# Fitting a minibinder to a MarR-family regulator

The target is a bacterial DNA-binding transcriptional regulator of the MarR family. The site lies mainly along one of its helices, where hydrophobic side chains alternate with polar and charged ones. The binder is a 64-residue minibinder that engages it with two helices.

Target sequence: MPPSDNDRERPDDDASLDEATAGGEPVLDLASRLTRDHHQSLKLWLRMLSCTVKIETEIRTRLRATFGITLPRFDLMAQLERYPQGLRMGELSKRMMVTGGNITGITDQLEQEKLVVRVPDPKDGRAYSVKLTAEGRRAFTEMAEVHEGWIAELLQDMSGADKGQLIELLSQMKRHLYAADRSADRNTDEK

Starting binder sequence: MRKFTFEDFLLYQATYRQIYAQWGVVEYDINNGKPSAEDEAYLDALLKEQAELYDIFEAQDRAQ

At the outset, the binder's aromatic residues cover the target's Leu46, Leu49 and Val53, while its acidic residues pair with Lys43, Arg47, Arg60 and Arg64. Every structure and outcome here is computed, with nothing measured at the bench. Each variant is made from, and compared with, the best design so far, called the parent.

## 1. Y20Q + E58I

The binder's Tyr20 lies against the target's Glu56 and hydrogen-bonds to it, while binder Glu58 forms a salt bridge with target Arg47. The variant's predicted binding underperforms the parent's, and it is set aside.

No reliable placement emerges, so its contacts are unknown. Glutamine may fall short of Glu56, and isoleucine cannot pair with arginine, but either mutation could be responsible.

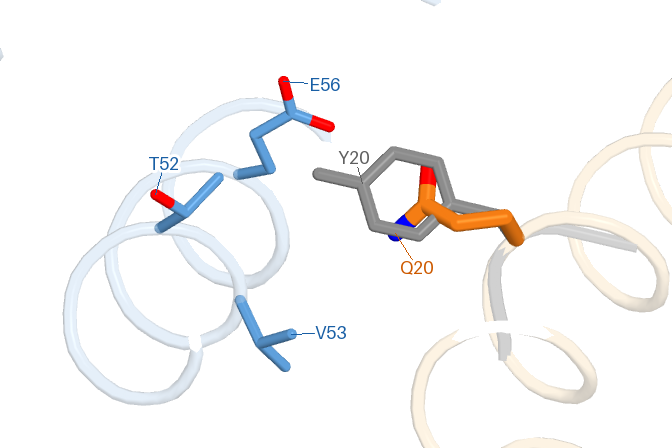
Y20Q laid onto the parent's pose near target Thr52, Val53 and Glu56, with the old side chain gray, the new one orange and target residues blue. Each close-up shows one of several predicted models, with close polar atoms joined by dashes; some don't hold up in repeat predictions, and the text doesn't count them.

## 2. E27D

Glu27, on the binder's first helix, forms a salt bridge with target Arg60 and rests against Thr70 and Pro72. For E27D the computed verdict is neutral, and glutamate stays.

The pose shifts, and aspartate keeps Arg60 and Pro72 while letting go of Thr70. The charge seems to matter more than the side chain's length.

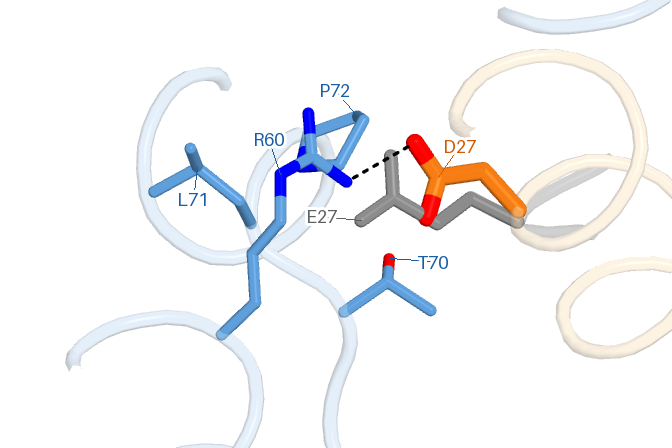
E27D with target Arg60, Thr70 and Pro72.

## 3. Q50F

Gln50, on the binder's second helix, contacts only the target's Val53. With phenylalanine there, affinity is predicted to rise, and Q50F becomes the parent.

The ring spreads across target Leu49, Ser50 and Val53, probably burying a largely hydrophobic patch that glutamine covers poorly. The binder also shifts, and its Phe6 leaves target Leu42.

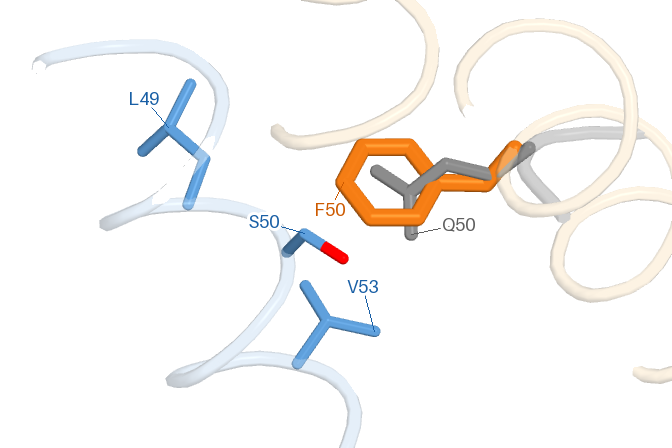
Q50F with target Leu49, Ser50 and Val53.

## 4. N31D

The binder's Asn31 hydrogen-bonds to target Thr70, touches Thr70 and Ile106, and makes a backbone hydrogen bond with Gln109. N31D outperforms the parent in predicted binding and is carried forward.

Aspartate keeps the Thr70 and Ile106 contacts but drops the Gln109 bond, so no added contact explains the gain. A carboxylate may simply accept the threonine's hydrogen bond more strongly than an amide does.

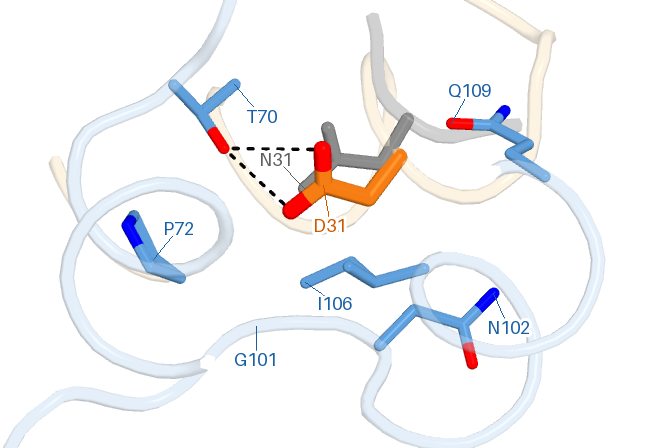
N31D with target Thr70, Ile106 and Gln109.

## 5. F9Y + F57Y

Binder Phe9 sits against the target's Leu42, Trp45 and Leu46, and binder Phe57 against Lys43 and Leu46. Adding a hydroxyl to each ring gives a predicted gain, and both mutations are kept.

Tyr9 now touches only Leu46, while Tyr57 stays on Leu46 and trades Lys43 for a hydrogen bond to Arg47. The binder's Tyr12 also gains a bond to the backbone of target Ser50. These polar contacts plausibly outweigh the lost packing, though neither mutation can be credited alone.

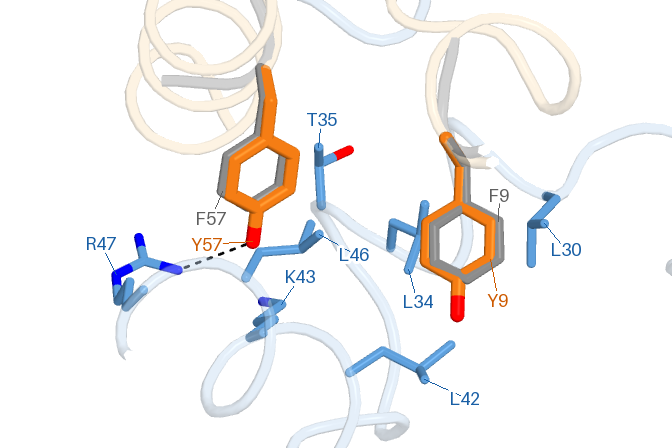
F9Y + F57Y near target Leu42, Lys43, Leu46 and Arg47, with the old binder laid onto the new pose.

## 6. Y28F

Tyr28, on the binder's first helix, leans on the target's Asn102. Should the binder carry Y28F, its affinity is expected to hold steady, so the parent is unchanged.

Phenylalanine makes the same contact, suggesting that the ring does the work and the hydroxyl adds little.

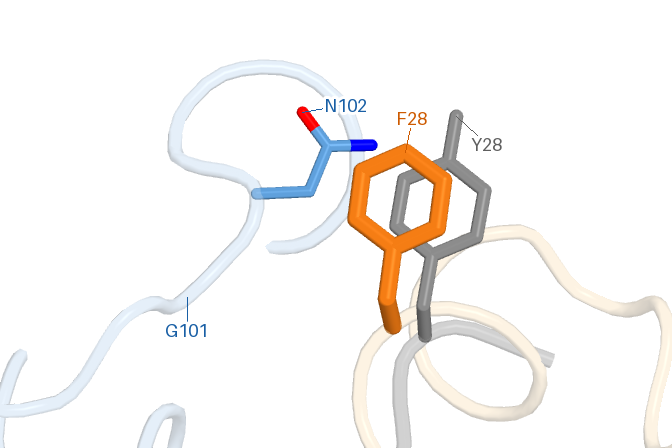
Y28F with target Gly101 and Asn102.

## 7. Y57H

The binder's Tyr57 combines packing against target Leu46 with a hydrogen bond to Arg47. The histidine variant's modelled binding parallels the parent's, and tyrosine is retained.

His57 reproduces both interactions, so a smaller polar ring apparently serves as well. Binder Tyr12 loses its bond to the target's Ser50 backbone at no evident cost.

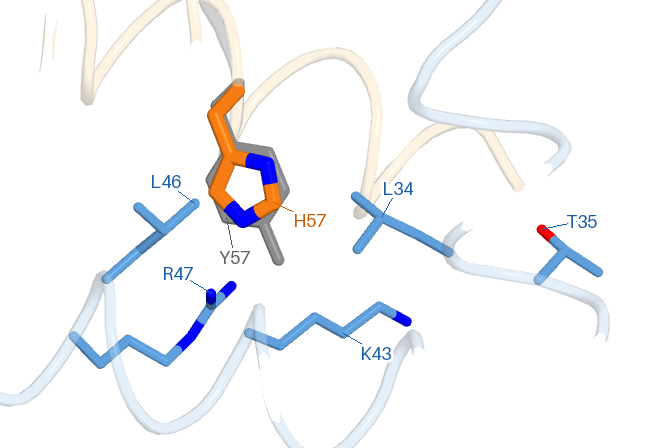
Y57H with target Lys43, Leu46 and Arg47.

## 8. F4N + F6S

Phe4, in the binder's N-terminal loop, only grazes target Leu46, and Phe6, early in the first helix, just brushes target Leu30. Making both small and polar brings a large predicted loss, and the pair is dropped.

Neither new residue holds a lasting contact, and the pose shifts. Binder Tyr9 picks up target Trp45, and binder Glu58 pairs with Arg47. The faint contacts lost hardly explain so large a fall. Phe4 might support the binder's own fold, but it is not tested alone.

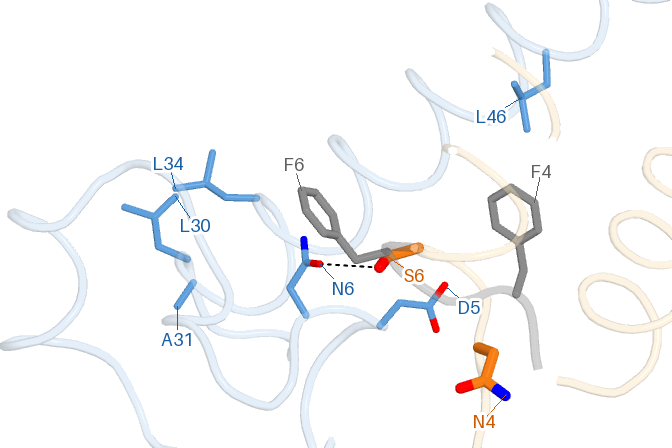
F4N + F6S with target Leu30, Leu34 and Leu46.

## 9. K3Y + E27I

Lys3, in the binder's N-terminal loop, has no persistent partner, whereas binder Glu27 pairs with target Arg60 and touches Thr70 and Pro72. With these mutations, affinity is predicted to fall sharply, and the parent stands.

The complex cannot be modelled with confidence. Removing Arg60's acidic partner is the likelier cause, though the new tyrosine may contribute.

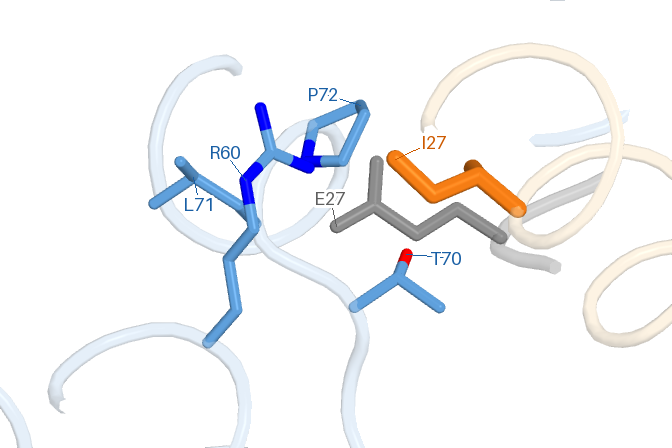
E27I with target Arg60, Thr70 and Pro72.

## 10. K3E

This mutation reverses the charge of binder Lys3, which has no regular contact with the target. Predicted binding matches the parent's, and lysine stays.

Glutamate finds no stable partner either, so charge here seems unimportant. That adds to the suspicion of E27I in the previous variant, without showing that tyrosine at position 3 is harmless.

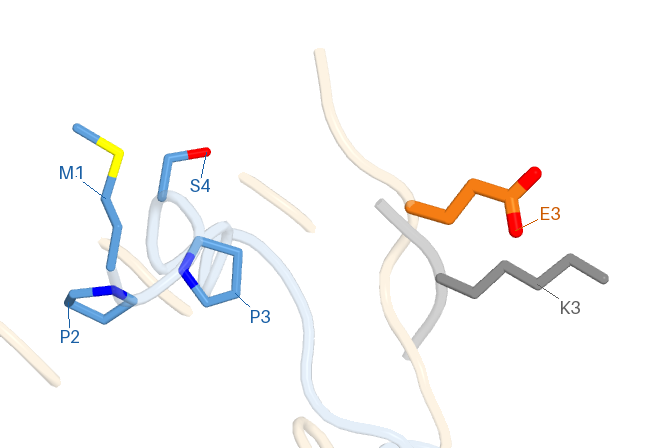
K3E with the target's N-terminal residues, Met1 to Ser4.

## 11. F50N

The binder's Phe50 covers the target's Leu49, Ser50 and Val53. Asparagine in its place gives a predicted loss and is not adopted.

Asn50 scarcely reaches Val53. Elsewhere, binder Tyr57 settles against target Arg47, and binder Tyr12 loses a hydrogen bond to the Leu46 backbone. Phenylalanine has now beaten both amides, which argues that this patch favors a large hydrophobic side chain.

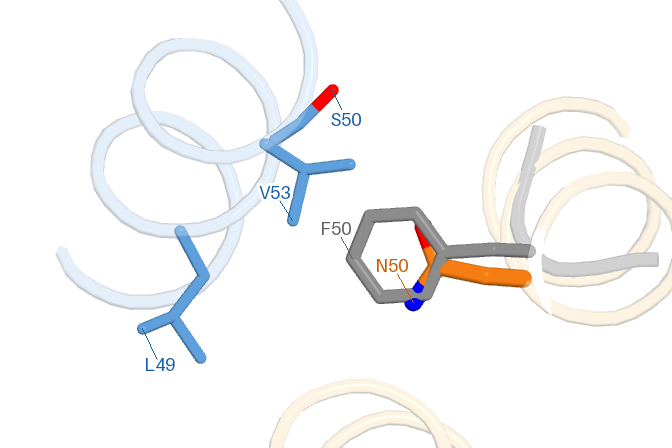
F50N with target Leu49, Ser50 and Val53.

## 12. D31R + Y57F

Binder Asp31 hydrogen-bonds to target Thr70 and contacts Ile106, while binder Tyr57 sits on Leu46 and bonds to Arg47. Together, these mutations are expected to lower affinity steeply, and neither is kept.

Arg31 abandons Thr70, bonding to Asn102 and lying against Gly105 and Ile106. Phe57 touches Lys43 and Leu46 but cannot hydrogen-bond to Arg47. The pose shifts, and binder Tyr28 comes off Asn102. Losing polar anchors at both ends of the site may explain the fall, but their shares cannot be separated.

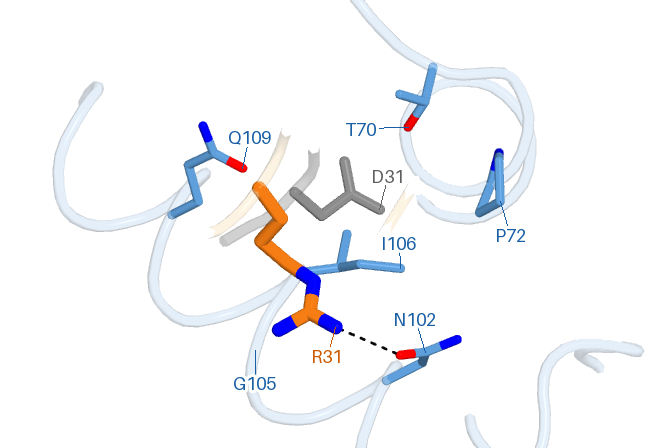
D31R with target Thr70, Asn102, Gly105 and Ile106.

## 13. Y54R

Tyr54, on the binder's second helix, lies against the target's Arg47 and Ser50. The arginine variant trails the parent in predicted binding, so tyrosine remains.

Arg54 touches only Ser50. Binder Glu58 gains a salt bridge to Arg47, but binder Tyr12 loses its bonds to the target backbone at Leu46 and Ser50. The missing ring probably loosens local packing, and a positive charge beside Arg47 may add to the cost.

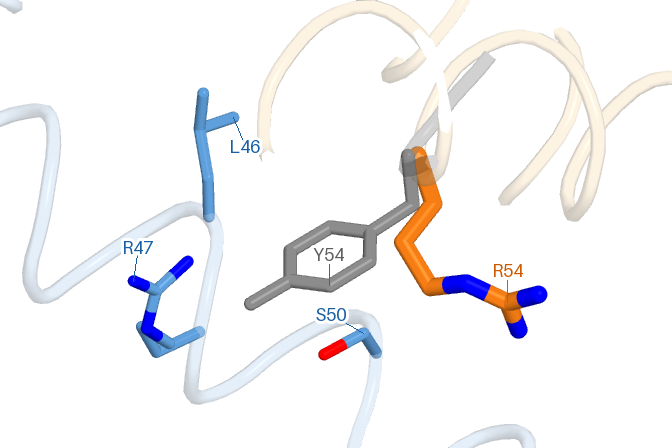
Y54R with target Leu46, Arg47 and Ser50.

## 14. Y54L

Here the same binder tyrosine, resting on target Arg47 and Ser50, becomes leucine. The computed verdict is a loss, and the parent is retained.

Leu54 makes only glancing contact with target Leu46 and Ser50. Again binder Glu58 pairs with Arg47, and binder Tyr12 loses its Ser50 bond. Since a neutral replacement also suffers, the common cause is probably the loss of tyrosine's broad, flat ring.

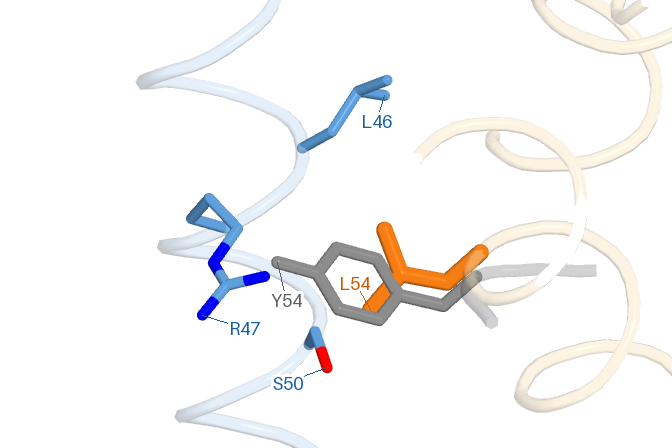
Y54L with target Leu46, Arg47 and Ser50.

## 15. F6E + Q13E

The binder's Phe6 is in marginal contact with target Leu30, and its Gln13 hydrogen-bonds to target Trp45. With glutamate at both positions, affinity is predicted to rise, and this variant becomes the parent.

Glu6 has no consistent partner, while Glu13 keeps the Trp45 bond, so the contacts leave the gain unexplained. A carboxylate may accept the indole's hydrogen bond better, or added negative charge may suit this basic site. Phe6 is evidently dispensable in this combination, which turns suspicion toward F4N in variant 8.

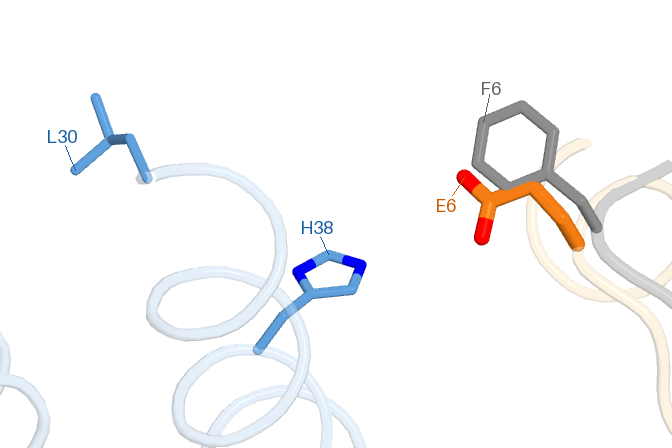
F6E with target Leu30 and His38.

## 16. W23K + E27Q

Binder Trp23 spans the target's Val53, Glu56, Thr57 and Arg60, and binder Glu27, a turn away, pairs with that arginine and touches Thr70 and Pro72. The variant falls far below the parent in predicted binding and is discarded.

No dependable pose is found. The mutations remove a broad ring and an acid while placing a positive charge near Arg60, and any of these could hurt.

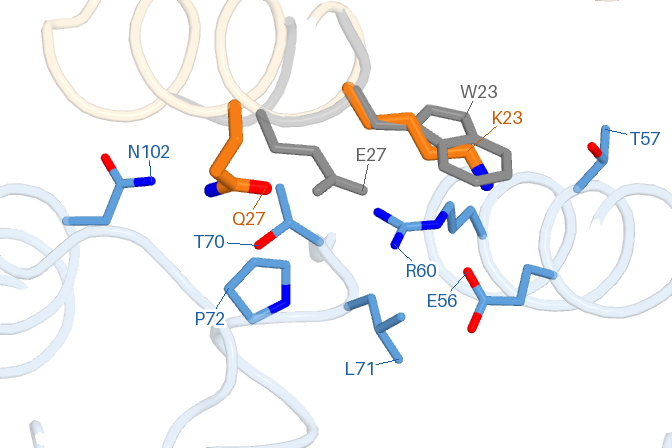
W23K + E27Q laid onto the parent's pose near target Glu56, Thr57, Arg60 and Pro72.

## 17. E40W

Glu40, on the binder's second helix, forms a salt bridge with target Arg64. Tryptophan there produces a large predicted loss, and glutamate stays.

Trp40 still lies against Arg64, but packing apparently cannot replace the charge pair.

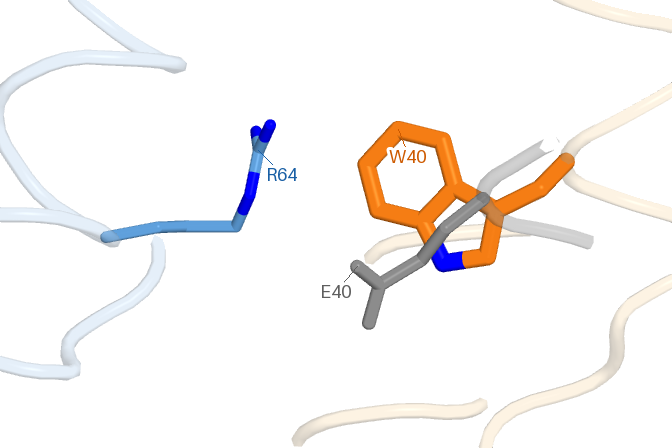
E40W with target Arg64.

## The resulting design

The best design is variant 15, carrying F6E + F9Y + Q13E + N31D + Q50F + F57Y. Its interface is modelled with confidence, and its predicted binding is far better than the starting design's.

Final binder sequence: MRKFTEEDYLLYEATYRQIYAQWGVVEYDIDNGKPSAEDEAYLDALLKEFAELYDIYEAQDRAQ

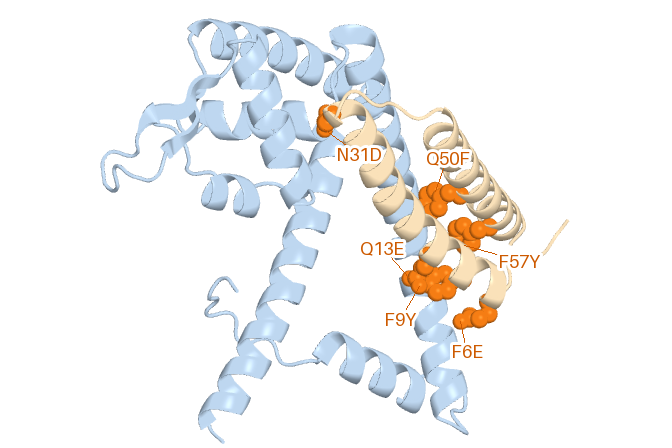
The whole final complex, with the target pale blue, the binder pale orange and the side chains that differ from the start as orange spheres.

## What this target wants

The predictions favor an aromatic center flanked by acids. The clearest evidence is for phenylalanine at binder position 50, over target Leu49, Ser50 and Val53, and tyrosine at 54, against Arg47 and Ser50. The binder's Tyr9, Tyr12, Tyr16, Tyr20 and Trp23 line the same target helix, though none is tested alone. Binder position 57 accepts tyrosine or histidine, which can both cover Leu46 and bond to Arg47, and position 28 takes tyrosine or phenylalanine.

Around this center, the models favor glutamate at binder position 40 for target Arg64, either acid at 27 for Arg60, and aspartate at 31 for Thr70. The best design also pairs binder Glu13 with target Trp45, and binder Asp61 with Lys43 and Arg47.

The changes to avoid, on these predictions, are replacing the rings at binder positions 50 and 54 with small or flexible side chains and removing the acid at 40. Paired mutations also counsel against neutralizing 27, putting positive charges at 23 or 31, or assuming that Phe4 is expendable because it makes so little contact.